A leucine on one of the target's helices lay at the centre of the site, where it met both helices of a 64-residue minibinder. The target was a Rap1a immunity protein domain-containing protein from Acetobacteraceae. All structures were computed, and every reported gain, loss or tie is an estimate rather than a measurement.

Target sequence: MSNMSRAGLLLASGVAFFSLGQAAHAQRVSTVTGKTLGTMCSQKKGVALCDAYLSGVMDSEVWSHDYAALNHDGAPTAFCVPKEQKTPQVRNVVVAWLGAHTDALSQPAGKGVYRALHENYPCGSTMTAPAATSGGKK

Starting binder sequence: DFDEDELDEEEFEEALEDSIDFIAEMAKEFRKENGDDEELLLRFVSDLLSILGIFIAHWKRNNQ

In silico complex, binder last:
């Protein structure tokens, strides 16, 4: 047996190390759950935090889409909240959705918000936002 | 009908105090549900404080 077979193995090992770009696909996710967010959005003392969290998620989706567009990626945004949609209406949509989806209560809050906003604010629809009659209604 | 973009200074101070109280309450409940995992508790509190930081930053932007 010659060492020529080991030269072939070195080439195979080199191929196995080409995965450097895939090593860090895991995304840091906060410890805030859908339960904590639901409590935050339903209590007077939590409302400022709730609105800040939701604003951060909505802003982040806009910037994610902008970066995709810069790279000629035509994928649609996950949700399309109209600029005129008032903060209490968005908060109420998320609270109602979390109440109807108990599986989301133990999951990361951001996942629940994406699901809630995706279902209630679809993109590419002619009917995108609740009408003004949703002030004080769900 | 809270709107963080239109809070005056008095409303901001009240919301800030309420948010701090809320974080303290959530930390106590987190400890009850998750036991003595100190590292996880500190991360949870840090995550809530990061959200509070977003609230403060939004208010300051509207006062610039």
């Amino acid at each position: 047996m010659s060492n020529m077979s080991r030269a072939g193995l070195l080439l195979a090992s080199g191929v196995a190390f080409f995965s450097l770009g895939q090593a860090a696909h895991a995304q840091r996710v906060s410890t805030v759950t859908g339960k904590t967010l639901g409590t935050m959005c339903s209590q007077k003392k939590g409302v400022a935090l709730c609105d800040a969290y939701l604003s951060g998620v909505m802003d982040s989706e806009v910037w994610s889409h902008d970066y995709a567009a810069l790279n000629h990626d035509g994928a649609p945004t996950a949700f399309c909240v109209p600029k005129e949609q008032k903060t209490p209406q968005v908060r109420n949509v998320v609270v109602a959705w979390l109440g109807a989806h108990t599986d989301a209560l133990s999951q990361p809050a951001g996942k629940g918000v994406y699901r809630a906003l995706h279902e209630n604010y679809p993109c590419g629809s002619t009917m995108t936002a609740p009408a003004a009659t949703s002030g004080g209604k769900k | 009908d809270f709107d963080e973009d239109e809070l005056d200074e008095e409303e901001f101070e009240e919301a800030l105090e309420d948010s701090i109280d809320f974080i303290a309450e959530m930390a106590k409940e987190f400890r009850k549900e998750n036991g003595d995992d100190e590292e996880l508790l500190l991360r949870f509190v840090s995550d809530l404080l990061s959200i509070l930081g977003i609230f403060i930053a939004h208010w300051k932007r509207n006062n610039q």

That leucine, the target's L49, was surrounded by the binder's S19, F22, I23, I51 and L52. The binder's first helix also faced the target's K35, K44 and K45, while its second reached the target loop around S30 and T31. Each design was made from the best one so far, the incumbent, and compared with it.

## Design 1: F22Q

For this binder, F22Q was predicted to hinder binding. On the first helix, F22 had rested against the target's T39, M40, K45, G46 and L49. Glutamine formed a hydrogen bond to the target's Q43 but gave up T39 and M40. Although the binder's M26 picked up T36 and M40, a polar amide was probably a poor substitute for a ring in this largely nonpolar patch. The starting design remained the incumbent.

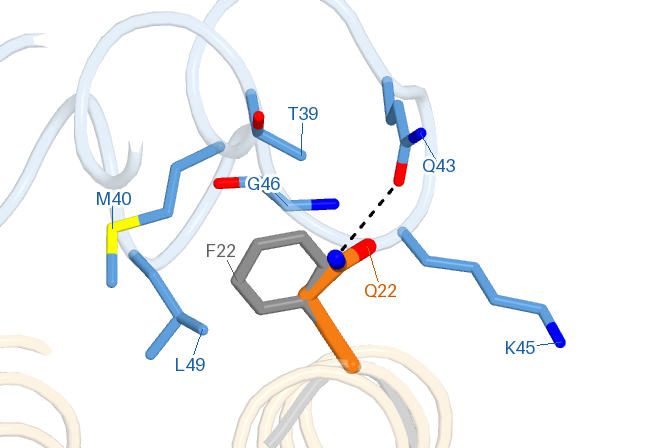
F22Q beside the target's T39, M40, Q43, K45, G46 and L49, with the old side chain gray, the new one orange and target residues blue. The close-ups each come from a single predicted structure, whose polar contacts are dashed; the text goes by what most predictions agree on, which may be fewer bonds.

## Design 2: F44Y and I54L

With F44Y and I54L together, both on the second helix, modelled binding moved upward. Tyrosine kept the ring's contacts with the target's T31 and T36 and added a hydrogen bond to T36, while leucine touched the target's A52 as isoleucine had. The hydrogen bond was the more obvious explanation, but neither swap was tested alone. Both were carried forward.

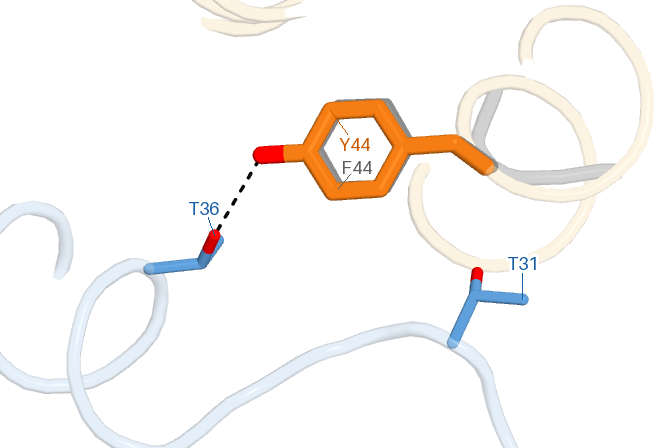
F44Y with the target's T31 and T36.

## Design 3: D47N

The swap D47N brought a predicted decline in binding. From the second helix, D47 had formed a salt bridge with the target's R28 and hydrogen bonds to S30 and T31, including the T31 backbone. Asparagine still bonded to S30 and T31 and touched V32, but lost the salt bridge and the backbone bond. Since the side chains are similar in size, the missing charge was a likely cause. D47 stayed.

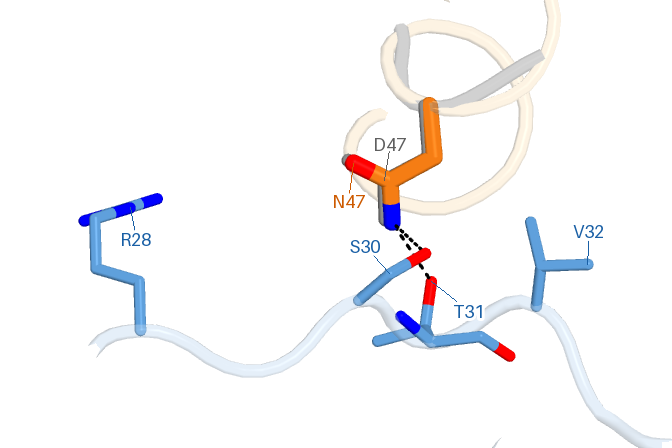
D47N near the target's R28, S30, T31 and V32.

## Design 4: L54F

The L54F variant was computed to be an equivalent binder. Phenylalanine kept the contact with the target's A52 and extended to G56. This position on the second helix apparently had room for a ring but little to offer it, and the incumbent kept L54.

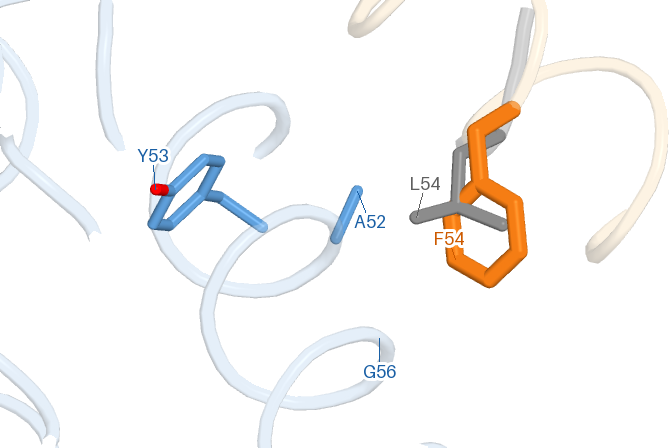
L54F alongside the target's A52, Y53 and G56.

## Design 5: D47E

D47E was binding-neutral in the prediction. The longer acid lost the salt bridge to the target's R28 but kept the hydrogen bonds to S30 and T31 and added one to the V32 backbone; the binder's Y44 also reached V32. A carboxylate, which accepts hydrogen bonds well from hydroxyls and backbone amides, seemed to suit this loop at either length. The swap was not adopted.

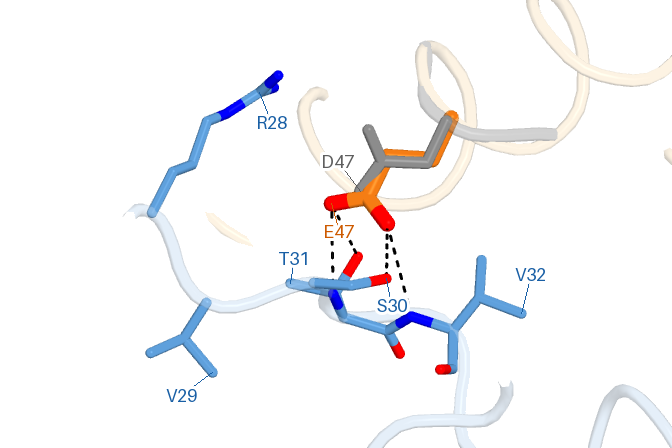
D47E against the target loop from R28 to V32.

## Design 6: D1N and D47Q

After D1N and D47Q, modelled binding moved downward. The binder's first residue, previously without a steady contact, now grazed the target's K86. Q47 bonded to the target's S30, T31 and V32 much as glutamate had, again without the R28 salt bridge, and the binder's Y44 touched V32. Each swap removed a negative charge, and this design could not separate their effects. Both were dropped.

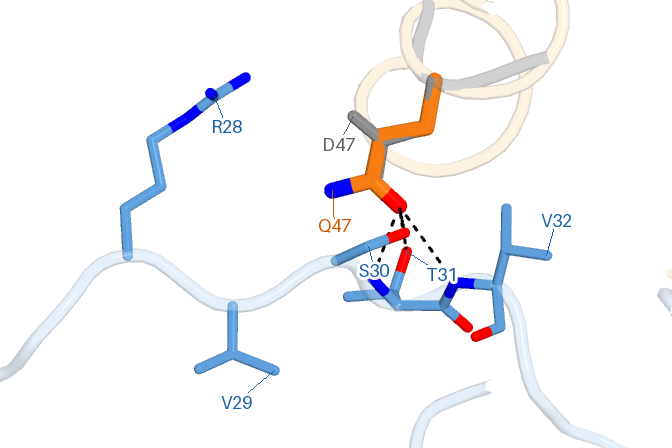
D47Q and the target's R28, V29, S30, T31 and V32.

## Design 7: D47Q

When D47Q was made alone, the predicted outcome was a decline, so D1N was not needed to explain the previous result. Glutamine made the same contacts with the target's S30, T31 and V32 as glutamate, and both lacked the R28 salt bridge, yet only glutamate matched the incumbent. This pointed to the negative charge itself rather than to one ion pair. D47 was retained.

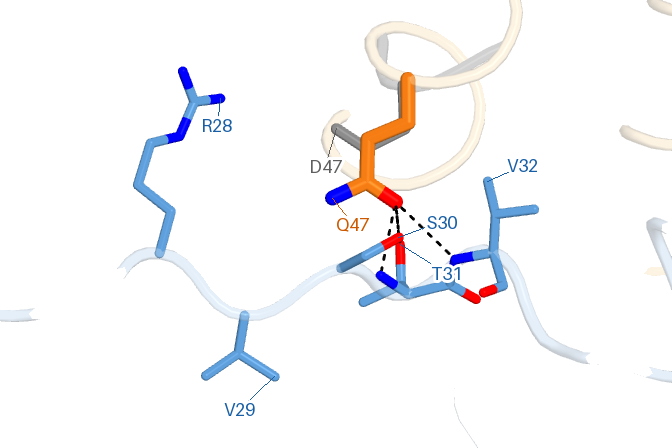
The single swap D47Q beside target residues R28 to V32.

## Design 8: H58R

The computed verdict on H58R was an improved binder. Near the end of the second helix, histidine had only brushed the target's A52 and S55. Arginine, longer and reliably positive, formed a salt bridge with the target's D59, which plausibly accounted for the gain. This design became the incumbent.

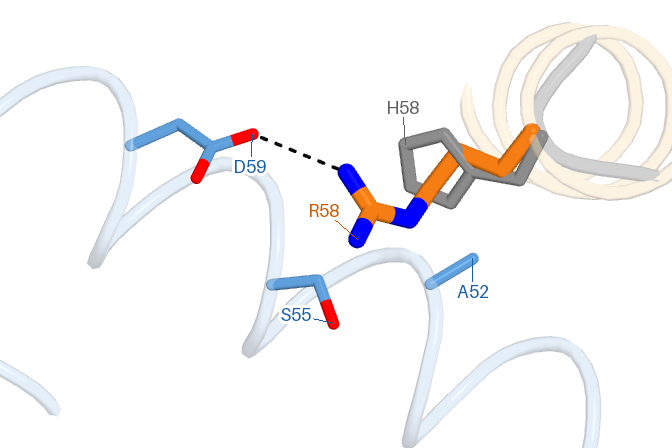
H58R with the target's A52, S55 and D59.

## Design 9: E4I

E4I was predicted to help binding. In the binder's N-terminal loop, E4 had sat close to the like charge of the target's D51. Isoleucine lay against D51 and A52, and its backbone formed a hydrogen bond to D51. The binder's F2 also gained a contact with D51 and a backbone hydrogen bond to the target's R91, although the binder's D3 now neared D51 and its L54 loosened from A52. Relieving repulsion and adding nonpolar surface probably let the loop settle against the target. The swap was carried forward.

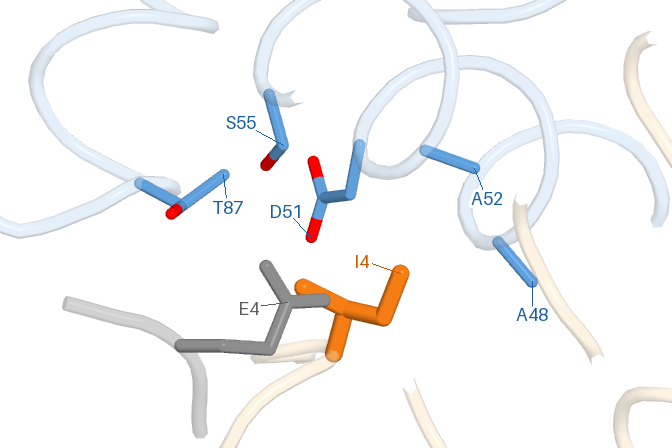
E4I near the target's A48, D51, A52, S55 and T87, with the old binder laid onto the new pose.

## Design 10: E25M and R61E

With E25M and R61E, modelled binding moved neither up nor down. On the first helix, methionine made a glancing contact with the target's Q43, where glutamate had made no steady one. On the second, charge reversal removed the salt bridge from R61 to the target's D59. That bridge may have been dispensable with the binder's R58 nearby, or the swaps may have offset each other. Neither was kept.

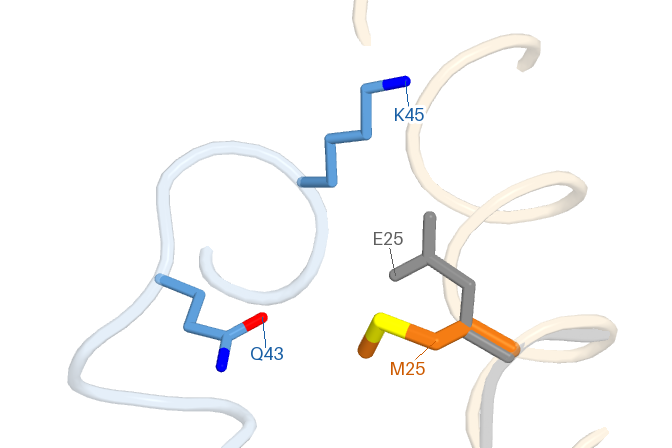
E25M near the target's Q43 and K45.

## Design 11: D21L

The swap D21L produced no change in expected binding. Leucine on the first helix traded a salt bridge with the target's K45 for a faint contact, and the distant bridge from the binder's R58 to the target's D59 also disappeared. Ion pairs exposed to water often contribute little, which may explain the tie. The incumbent stood.

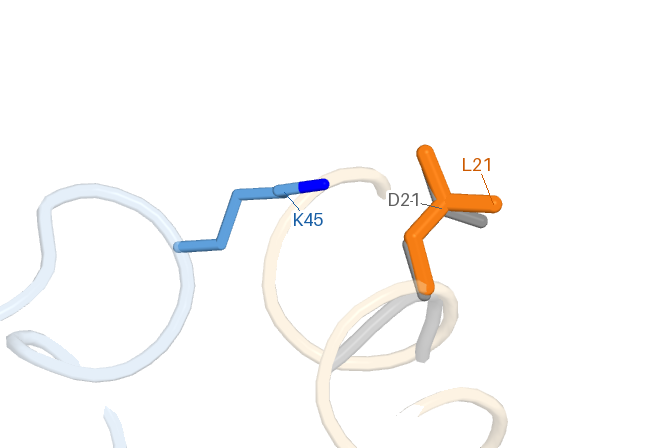
D21L facing the target's K45.

## Design 12: D3Y

The D3Y variant emerged from the calculation as an impaired binder. D3 had touched the target's P88 and lain near the like charge of D51. Tyrosine removed that repulsion but lay against the target's V47 and A48, while the binder's F2 lost both those contacts and its backbone bond to R91. The new ring appeared to displace a better-placed neighbour, and D3 stayed.

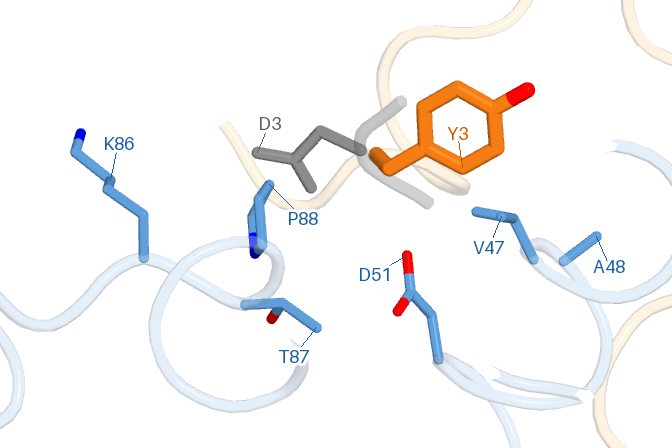
D3Y among the target's V47, A48, D51, K86, T87 and P88.

## Design 13: D47L

D47L was computed to hinder binding. In this incumbent, D47 bonded to the target's S30 and T31 without a steady bridge to R28. Leucine touched T31 and V32 but could supply none of those hydrogen bonds, and the binder's Y44 lost contact with T31. Nonpolar contact apparently could not replace the acid, so the swap was discarded.

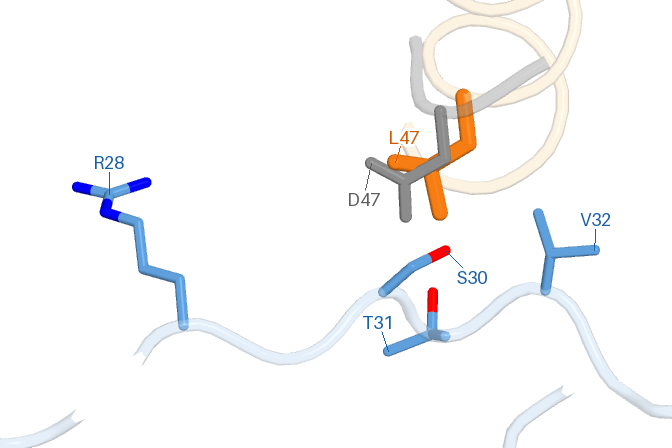
D47L beside the target's R28, S30, T31 and V32.

## Design 14: K60I

After K60I, predicted binding held level. Neither side chain at this second-helix position made steady contact with the target. The binder's M26 lost the target's T39, and its R58 lost the bridge to D59, changes that local contacts did not explain. The incumbent kept K60.

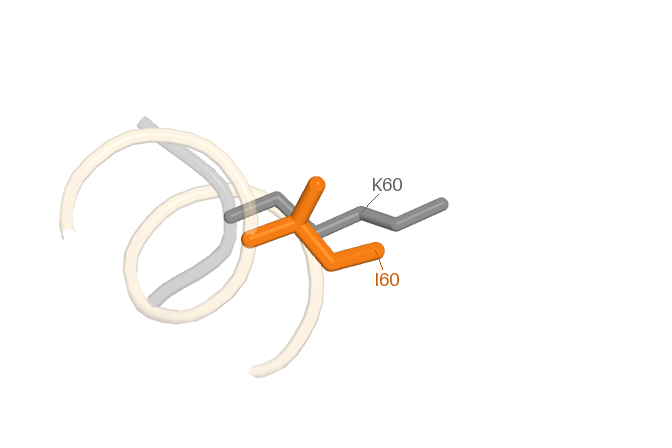
K60I, with no target residue close enough to be drawn.

## Design 15: E6Y and D47H

Making E6Y and D47H together led to a decline in modelled binding. In the N-terminal loop, tyrosine replaced a salt bridge to the target's K86 with a hydrogen bond. H47 bonded to the target's S30 and touched V32 but lost the bonds to T31, with which the binder's Y44 also lost contact. The result fitted the other losses of the acid at position 47, though E6Y may have contributed. Both were dropped.

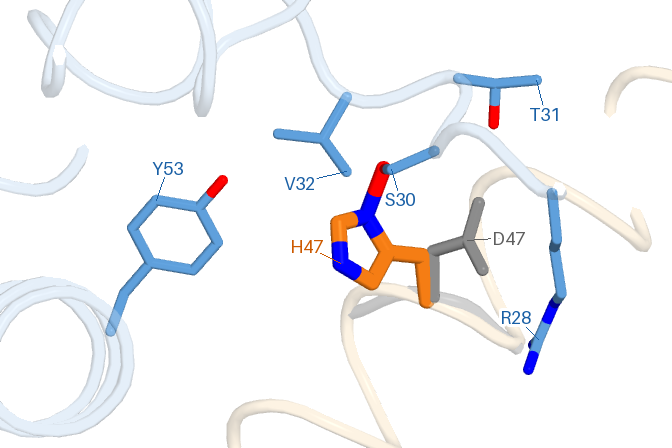
D47H with the target's R28, S30, T31, V32 and Y53.

## Design 16: E14A

The predicted verdict on E14A was an equivalent binder. Alanine gave up the salt bridge to the target's K44, a lysine that the binder's D18, further along the first helix, also paired with and may have satisfied alone. Elsewhere, the binder's R43 gained a hydrogen bond to the target's V29 backbone, and R58 again lost D59. The incumbent was unchanged.

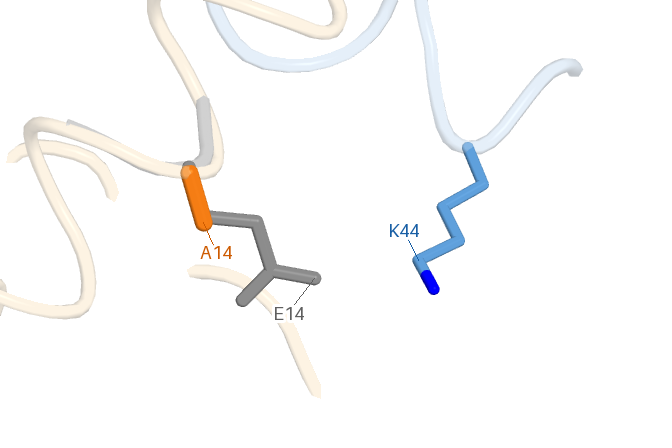
E14A opposite the target's K44.

## Design 17: M26D and L54I

Together, M26D and L54I were binding-neutral in the model. On the first helix, methionine had lain against the target's T36 and T39, whereas aspartate only skimmed T36. The restored I54 sat more firmly against the target's A52; the binder's I51 gained V32, and its Y44 stopped resting against T36. Either both positions were tolerant or the effects cancelled. Neither swap was adopted.

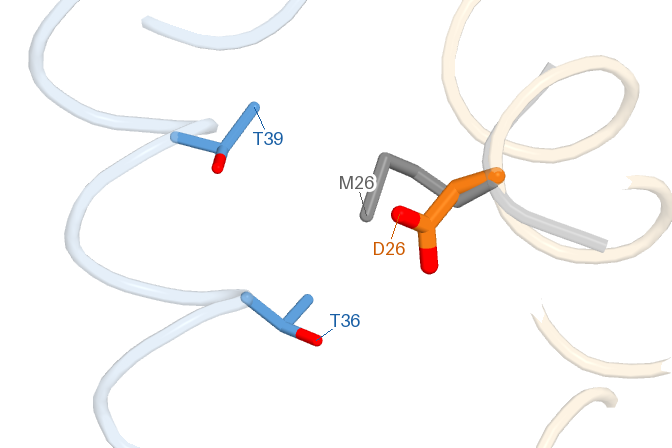
M26D near the target's T36 and T39.

## The best design and the target's preferences

The best binder was design 9, which carried E4I, F44Y, I54L and H58R and ranked far above the start, with a confidently predicted interface.

Final binder sequence: DFDIDELDEEEFEEALEDSIDFIAEMAKEFRKENGDDEELLLRYVSDLLSILGLFIARWKRNNQ

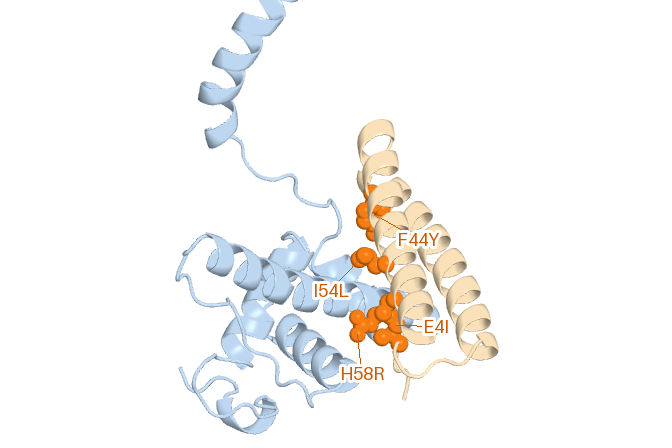
The final complex, with the target pale blue, the binder pale orange and side chains that differ from the start as orange spheres.

The predictions favoured a nonpolar core around the target's M40 and L49, with phenylalanine rather than glutamine at binder position 22. The binder's I23, I51, L52 and F55 completed that core but were never varied. The best-supported requirement was an acid at position 47, facing the target's S30 and T31: aspartate and glutamate both served, whereas amides, leucine and, in a paired swap, histidine fared worse. Tyrosine at 44, bonding to the target's T36, was favoured in combination with I54L, while position 54 itself seemed to accept several hydrophobic side chains.

At the edges, the predictions favoured isoleucine over an acid at position 4, beside the target's D51 and A52, and arginine at 58, facing D59, although that salt bridge vanished in several designs without a computed penalty. The acids at 14 and 21 and the lysine at 60 could each be replaced at no apparent cost. The changes to avoid were a polar amide in place of F22, loss of the charge at 47, and a bulky ring at 3 that competed with the binder's F2 for the target's V47 and A48.